# Nanobody mutations against an Oxalobacteraceae RecA-dependent nuclease

The target was the recombination enhancement, RecA-dependent nuclease from Oxalobacteraceae.

Target sequence: MKRSSTVAEKRHMQRVAEMGCIVCSHIYDHKDTPAQVHHVRVNHGWGRSSHFMTIPLCVEHHTGKTGVHSMGRDEFESLHGYSELRLLEIVQDKLGVN

Starting nanobody, numbered sequentially: QVQLVESGGGLVQAGGSLRLSCAASGFTRPILIMYWYRQAPGKEREWVAAINLDNGDAEYADSVKGRFTISRDNAKNTVYLQMNSLKPEDTAVYYCYVVRGEEYWGQGTQVTVSA

The predicted pose of the binder on its target:
Amino acid sequence: MKRSSTVAEKRHMQRVAEMGCIVCSHIYDHKDTPAQVHHVRVNHGWGRSSHFMTIPLCVEHHTGKTGVHSMGRDEFESLHGYSELRLLEIVQDKLGVN
Amino acid sequence: QVQLVESGGGLVQAGGSLRLSCAASGFTRPILIMYWYRQAPGKEREWVAAINLDNGDAEYADSVKGRFTISRDNAKNTVYLQMNSLKPEDTAVYYCYVVRGEEYWGQGTQVTVSA
Repeated sequence: MKRSSTVAEKRHMQRVAEMGCIVCSHIYDHKDTPAQVHHVRVNHGWGRSSHFMTIPLCVEHHTGKTGVHSMGRDEFESLHGYSELRLLEIVQDKLGVN
Repeated sequence: QVQLVESGGGLVQAGGSLRLSCAASGFTRPILIMYWYRQAPGKEREWVAAINLDNGDAEYADSVKGRFTISRDNAKNTVYLQMNSLKPEDTAVYYCYVVRGEEYWGQGTQVTVSA
């Protein structure tokens, strides 16, 4: 049985998703691209992380050919000019102001 | 110049309590979220709790819900982790963590829970 989400957690992830893809909007100036919630990892490998450590990525930038899961962290940053952690900061700043 | 300093760790018997502190200094922009992680010997670092410093919303890993409480004192740029009903499996080095421009980890504080 799932025990990982509270009302506050679900609210935060909904706010993240509603921003649209942060790569499309912040880097490439294309707004309103539908996004999936991506958990930014701090540790090696697989593990559950805080829902606060989430960014919105469209399918292409999430799992597509130019996406973080396909390219890996270093190539993703090299191509787009921003790391996952920098994008996380931008997301958190935007949501904190709102 | 940026520092995160944990304190309050120690040796405690199972069922006991400890209160950890994490004091932040040297940040030029407001910290939005502060996190607690822990690492037991031979295991990967795992997330424990987080708090939104703006509105006080807290989140906990399932393994600590109901036993641990995260809180803040924004005037001191400090967060606390109140750990109650401690179990031997809570034995770990506890780290505070912030992402603000860069990743910042504290040096950690050892918590040891004896059976």

All structures and binding outcomes were computed predictions, not measurements.

## CDR1 and CDR2

The first mutant changed binder leucine 32 to asparagine and aspartate 57 to phenylalanine; the predicted effect was detrimental. Leu32 had rested against target Gln92 and Asp93, whereas Asn32 hydrogen-bonded to the Gln92 backbone. Phe57 lay against target Ala8 as the aspartate had, so the larger ring found no new partner. Either mutation could have been responsible, and the starting design remained the current lead.

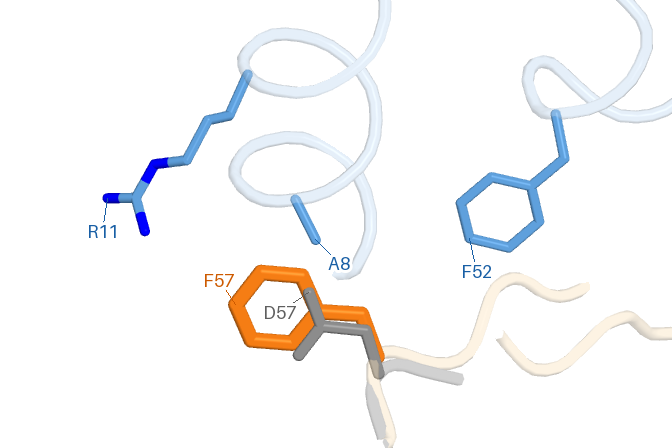
Binder aspartate 57 (gray) to phenylalanine (orange), with target Ala8, Arg11 and Phe52 (blue). Dashes in these pictures mark polar contacts in a single prediction; the description keeps to bonds found in a majority of the models.

With leucine 32 changed to lysine and glutamate 59 to aspartate, the complex was predicted to be more stable. Lys32 only grazed target Asp93 and Gly96. The shorter Asp59 kept the hydrogen bonds to target Ser50 and the His51 backbone and added a salt bridge to Arg48, although it stayed near the like charge of Glu9. Their contributions could not be separated, and both mutations were carried forward.

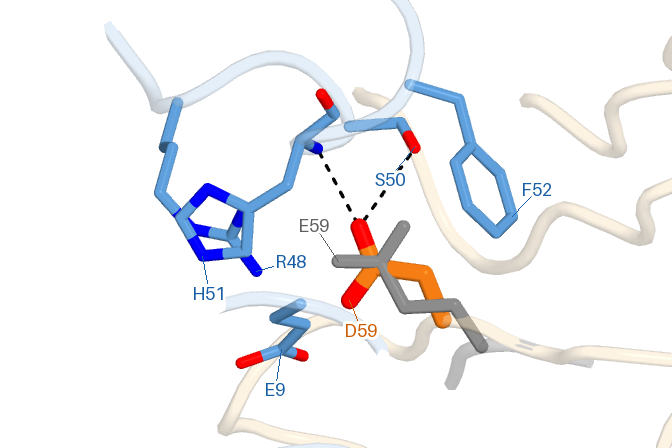
Glutamate 59 to aspartate, with target Glu9, Arg48, Ser50, His51 and Phe52.

For predicted binding, changing aspartate 54 to glycine and alanine 58 to threonine was beneficial. Position 54 had no persistent target contact before or after, and position 58 still only brushed target Ser5 and Phe52, so the contacts did not explain the gain. Glycine may have eased a turn in CDR2, or threonine favored the adjoining strand. Both joined the current lead.

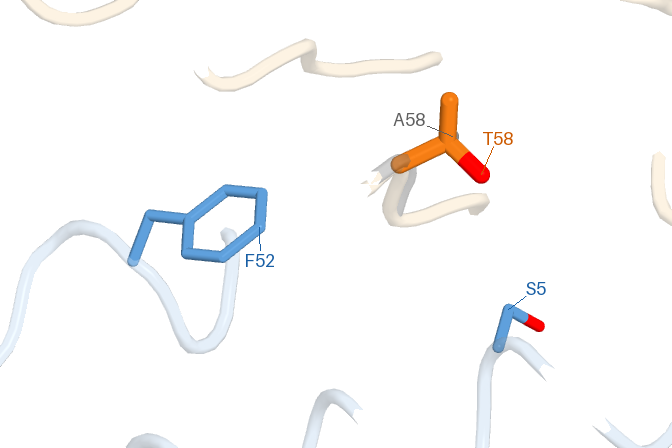
Alanine 58 to threonine, with target Ser5 and Phe52.

The mutant combining asparagine 55 to aspartate with aspartate 59 to glutamate was expected to bind far more weakly than the current lead. Position 55 gained a backbone hydrogen bond to target Asn98, and Glu59 bonded to target Ser50 and His51, but binder Tyr35 lost its hydrogen bond to target Gln92. These modest shifts did not readily explain so large a decline.

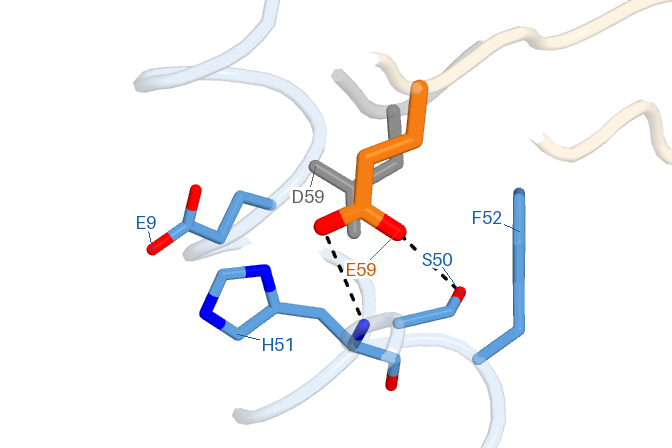
Aspartate 59 to glutamate, with target Glu9, Ser50, His51 and Phe52.

## Contacts across the three loops

Changing threonine 58 to tyrosine and glutamate 103 to asparagine weakened the modelled interaction. Tyr58 reached target Lys2 and Ser5, but Asn103 lost the glutamate's hydrogen bond to target Asn43 and most of its contact with Leu85. Binder Lys65 also approached the like-charged target Arg48. Those costs may have outweighed the added aromatic contact.

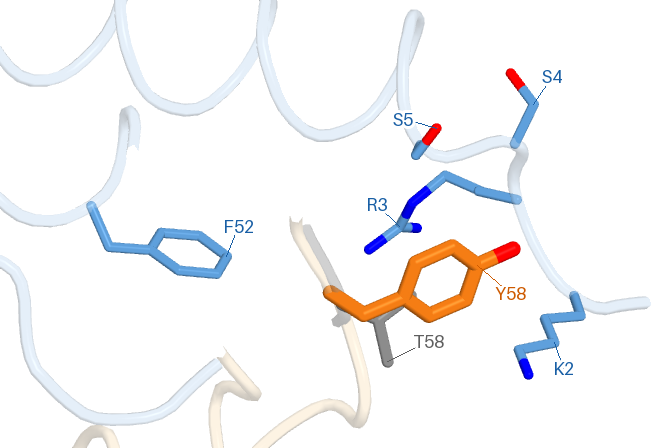
Threonine 58 to tyrosine, with target Lys2 through Ser5 and Phe52.

Reverting lysine 32 to leucine and aspartate 59 to glutamate brought predicted binding down. Leu32 regained its contacts with target Gln92 and Asp93, while Glu59 kept the hydrogen bonds and formed a salt bridge with target Arg48. That bridge was therefore not unique to aspartate. The result supported the pairing of Lys32 and Asp59, though the contacts offered no clear reason.

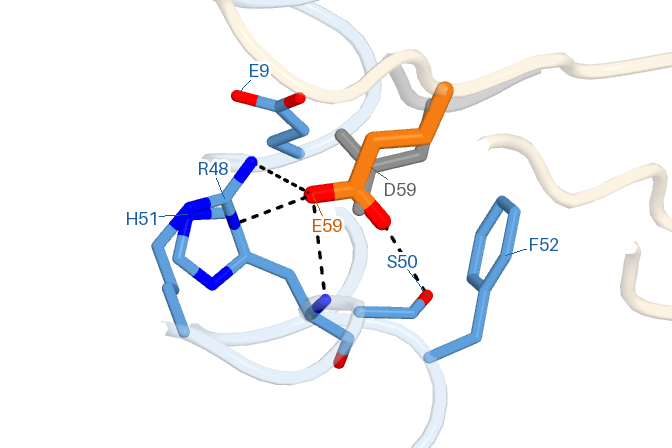
Aspartate 59 to glutamate, with target Glu9, Arg48, Ser50 and His51.

For isoleucine 33 to glutamate with glycine 101 to glutamine, the computed verdict was strongly detrimental. In the current lead, Ile33 lay against target Phe52 and Gly101 skimmed target Glu89. The mutant could not be placed reliably, leaving its contacts unknown. A carboxylate would plausibly suit the nonpolar ring poorly, but the bulk added at binder position 101 could also have mattered.

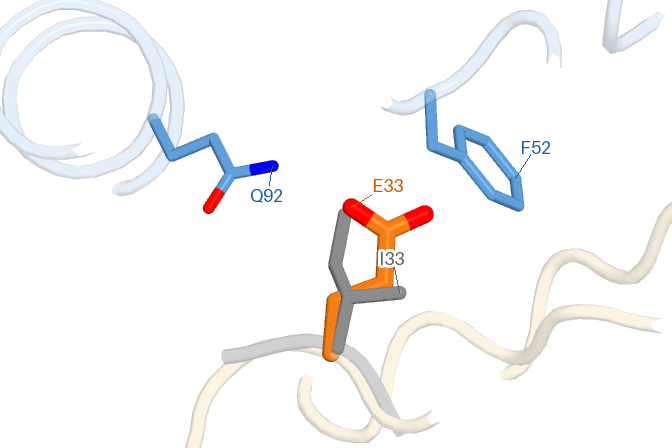
Isoleucine 33 to glutamate, overlaid on the current lead's pose, with target Phe52 and Gln92.

With isoleucine 51 changed to alanine and arginine 100 to phenylalanine, the modelled complex was less stable. Position 51 remained marginal to target Phe52. Arg100 had formed salt bridges with target Glu89 and Asp93, whereas the uncharged Phe100 scarcely reached Glu89. Lost charge pairing was a likely cause, although the smaller Ala51 might also have loosened the nanobody's own packing.

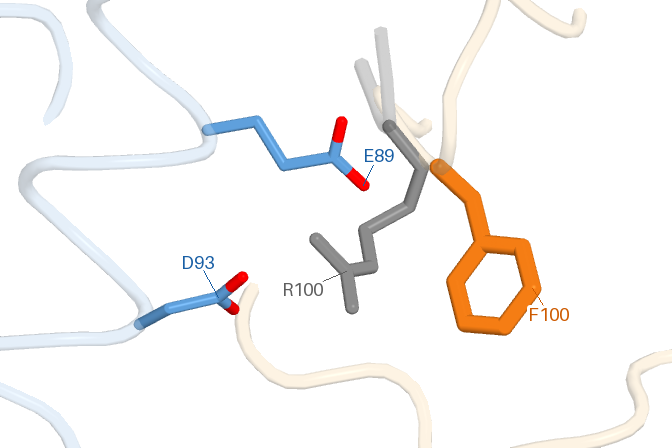
Arginine 100 to phenylalanine, with target Glu89 and Asp93.

In terms of predicted binding, isoleucine 33 to arginine with aspartate 59 to tyrosine was highly detrimental. No trustworthy pose emerged, so any explanation rested on the earlier contacts. The mutations replaced a hydrophobic partner of target Phe52 with a long, charged side chain and removed the carboxylate that had bonded to target Ser50 and His51.

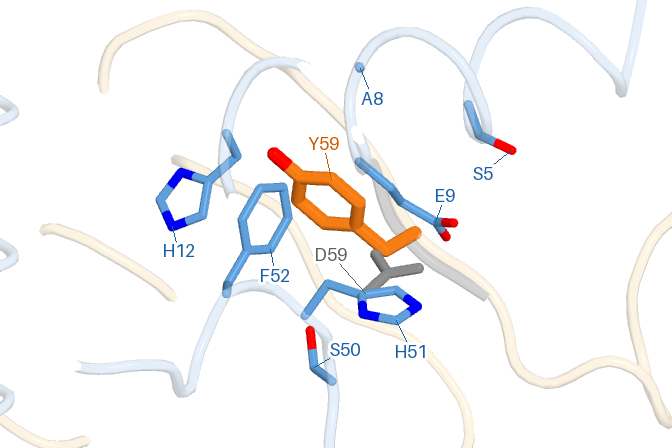
Aspartate 59 to tyrosine, overlaid on the current lead's pose, with target Glu9, Ser50, His51 and Phe52.

## In and beside the CDR1 and CDR2 contact surface

The methionine 34 to arginine mutant was expected to bind more tightly than the current lead. Neither side chain made lasting contact with the target. Elsewhere, binder Lys32 and Arg100 gained contact with target Asn98, while binder Tyr35 lost its hydrogen bond to target Gln92 and Arg100 its salt bridge to target Glu89. The benefit was presumably indirect, perhaps through repositioned loops. Arg34 was carried forward.

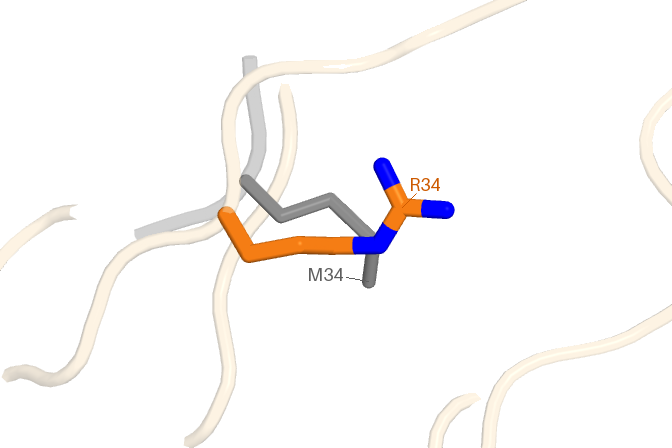
Methionine 34 to arginine, with no target residue near enough to be drawn.

Predicted binding fell sharply on changing isoleucine 51 to valine and aspartate 59 to isoleucine. Val51, like its predecessor, hardly met target Phe52. Ile59 lay against target Glu9 and Phe52 but could not reproduce the aspartate's hydrogen bonds to Ser50 and His51. This suggested that those bonds were worth more than relief from the repulsion near Glu9.

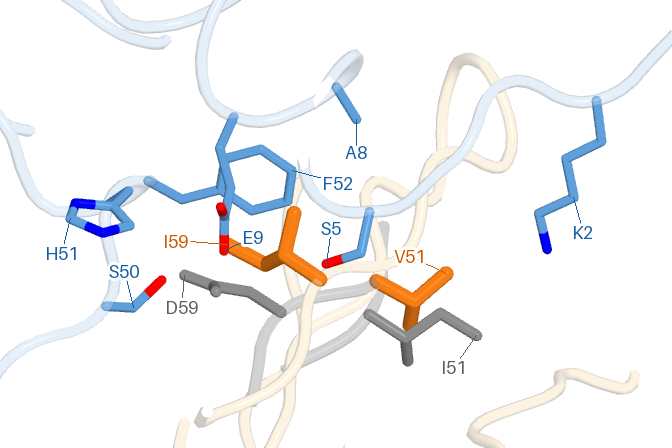
Aspartate 59 to isoleucine and isoleucine 51 to valine, with target Glu9, Ser50, His51 and Phe52.

The next mutant changed asparagine 52 to phenylalanine and aspartate 57 to glutamate; the prediction was strongly unfavorable. The binder's new phenylalanine contacted target Phe52, as the asparagine had, while Glu57 largely withdrew from target Ala8. Binder Lys32 and Arg100 also lost contact with target Asn98. The larger side chains may have shifted the nanobody on the target.

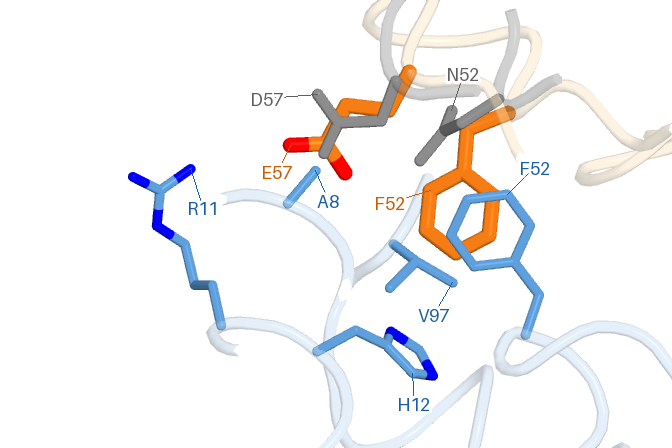
Aspartate 57 to glutamate and asparagine 52 to phenylalanine, with target Ala8, Arg11, Phe52 and Val97.

## The target's acidic helix and Phe52 patch

With arginine 100 changed to glutamate, the complex was predicted to be far less stable. Arg100 had touched target Glu89 and Asn98 and formed a salt bridge with Asp93. Glu100 lost these contacts and placed a negative charge near Glu89, and a new bridge from binder Lys32 to target Asp93 evidently did not compensate. This single mutation gave the clearest sign that the acidic helix favored a positive partner here.

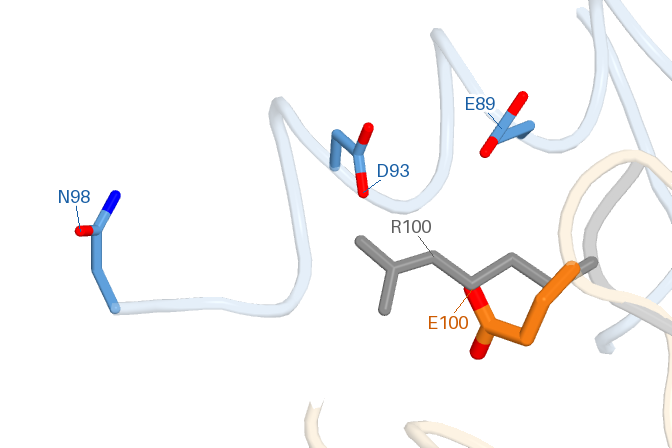
Arginine 100 to glutamate, with target Glu89, Asp93 and Asn98.

Changing isoleucine 51 to arginine left the predicted interaction about the same. Both residues made only glancing contact with target Phe52, and binder Trp47 gained a contact with target Arg48. The position's peripheral role probably explained its tolerance of such different chemistry. The current lead kept Ile51.

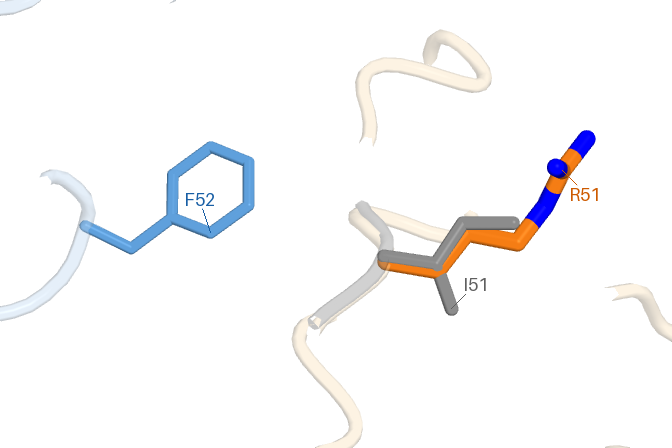
Isoleucine 51 to arginine, with target Phe52.

For isoleucine 33 to serine with arginine 100 to tyrosine, computed binding was down by a large margin. The small, polar Ser33 retained little of the contact with target Phe52, and Tyr100 lost the salt bridge to target Asp93 and the contact with Asn98. Binder Lys32 again paired with Asp93. Both the hydrophobic and the electrostatic loss could have contributed.

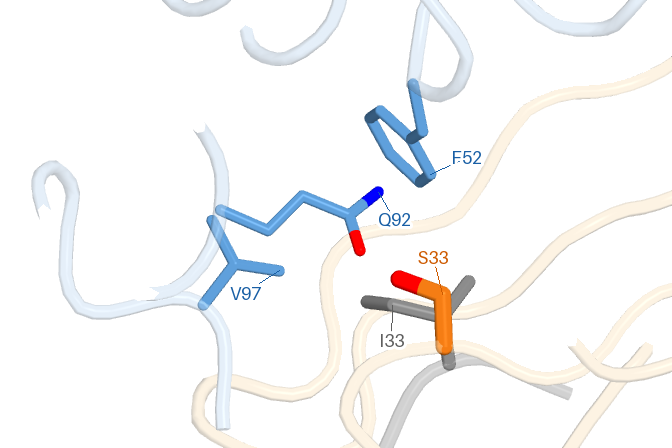
Isoleucine 33 to serine, with target Phe52, Gln92 and Val97.

Valine 99 to leucine with arginine 100 to asparagine was predicted to be detrimental. Leu99 fitted against target Leu85, Leu88 and Glu89, where valine had made only faint contacts. Asn100, however, lacked the bridge to target Asp93, and binder Tyr97 lost contact with target Met53. The closer fit and restored hydrogen bonds from binder Tyr35 and Gly101 apparently did not offset these losses.

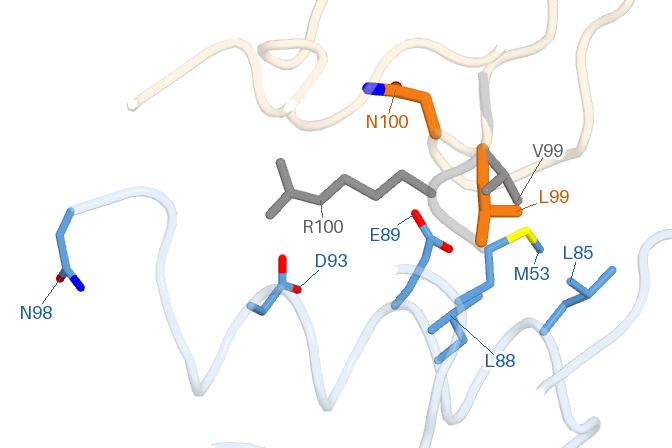
Valine 99 to leucine and arginine 100 to asparagine, with target Leu85, Leu88, Glu89 and Asp93.

## The whole interface

The best design was the lead established by methionine 34 to arginine, which also carried Lys32, Gly54, Thr58 and Asp59. It was predicted to bind far better than the starting nanobody, with a confidently modelled interface.

Final sequence: QVQLVESGGGLVQAGGSLRLSCAASGFTRPIKIRYWYRQAPGKEREWVAAINLGNGDTDYADSVKGRFTISRDNAKNTVYLQMNSLKPEDTAVYYCYVVRGEEYWGQGTQVTVSA

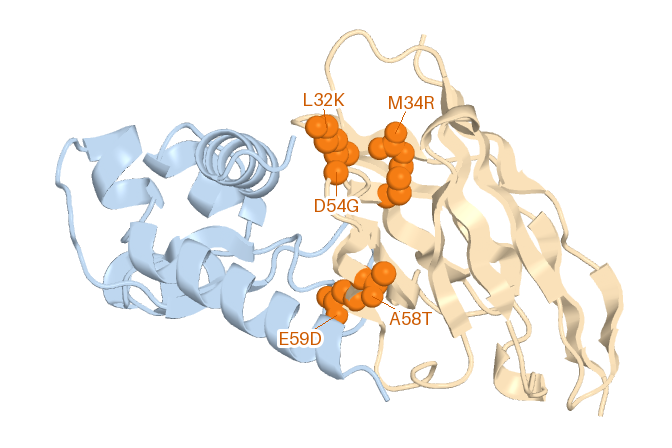
The final complex, with the target pale blue, the binder pale orange and the mutated side chains as orange spheres.

The predictions favored a hydrophobic Ile33 against target Phe52, a short, hydrogen-bonding Asp59 at target Ser50 and His51, and a positive Arg100 facing target Glu89 and Asp93. Of these three positions, only 100 was mutated alone. Binder Arg29 also paired with those acids, and aromatic Tyr35, Tyr37, Trp47, Tyr97 and Trp105 covered the target surface around Val42, Ser50 and Met53, although none was varied. Arg34, and Gly54 together with Thr58, were favored despite little direct contact.

The models disfavored mutants with charged or small polar residues at binder position 33, loss of the carboxylate at 59, neutral or acidic residues at 100, or joint enlargement of 52 and 57. Added packing did not improve predicted binding when the polar contacts of Asp59 or Glu103, or the charge of Arg100, were given up with it.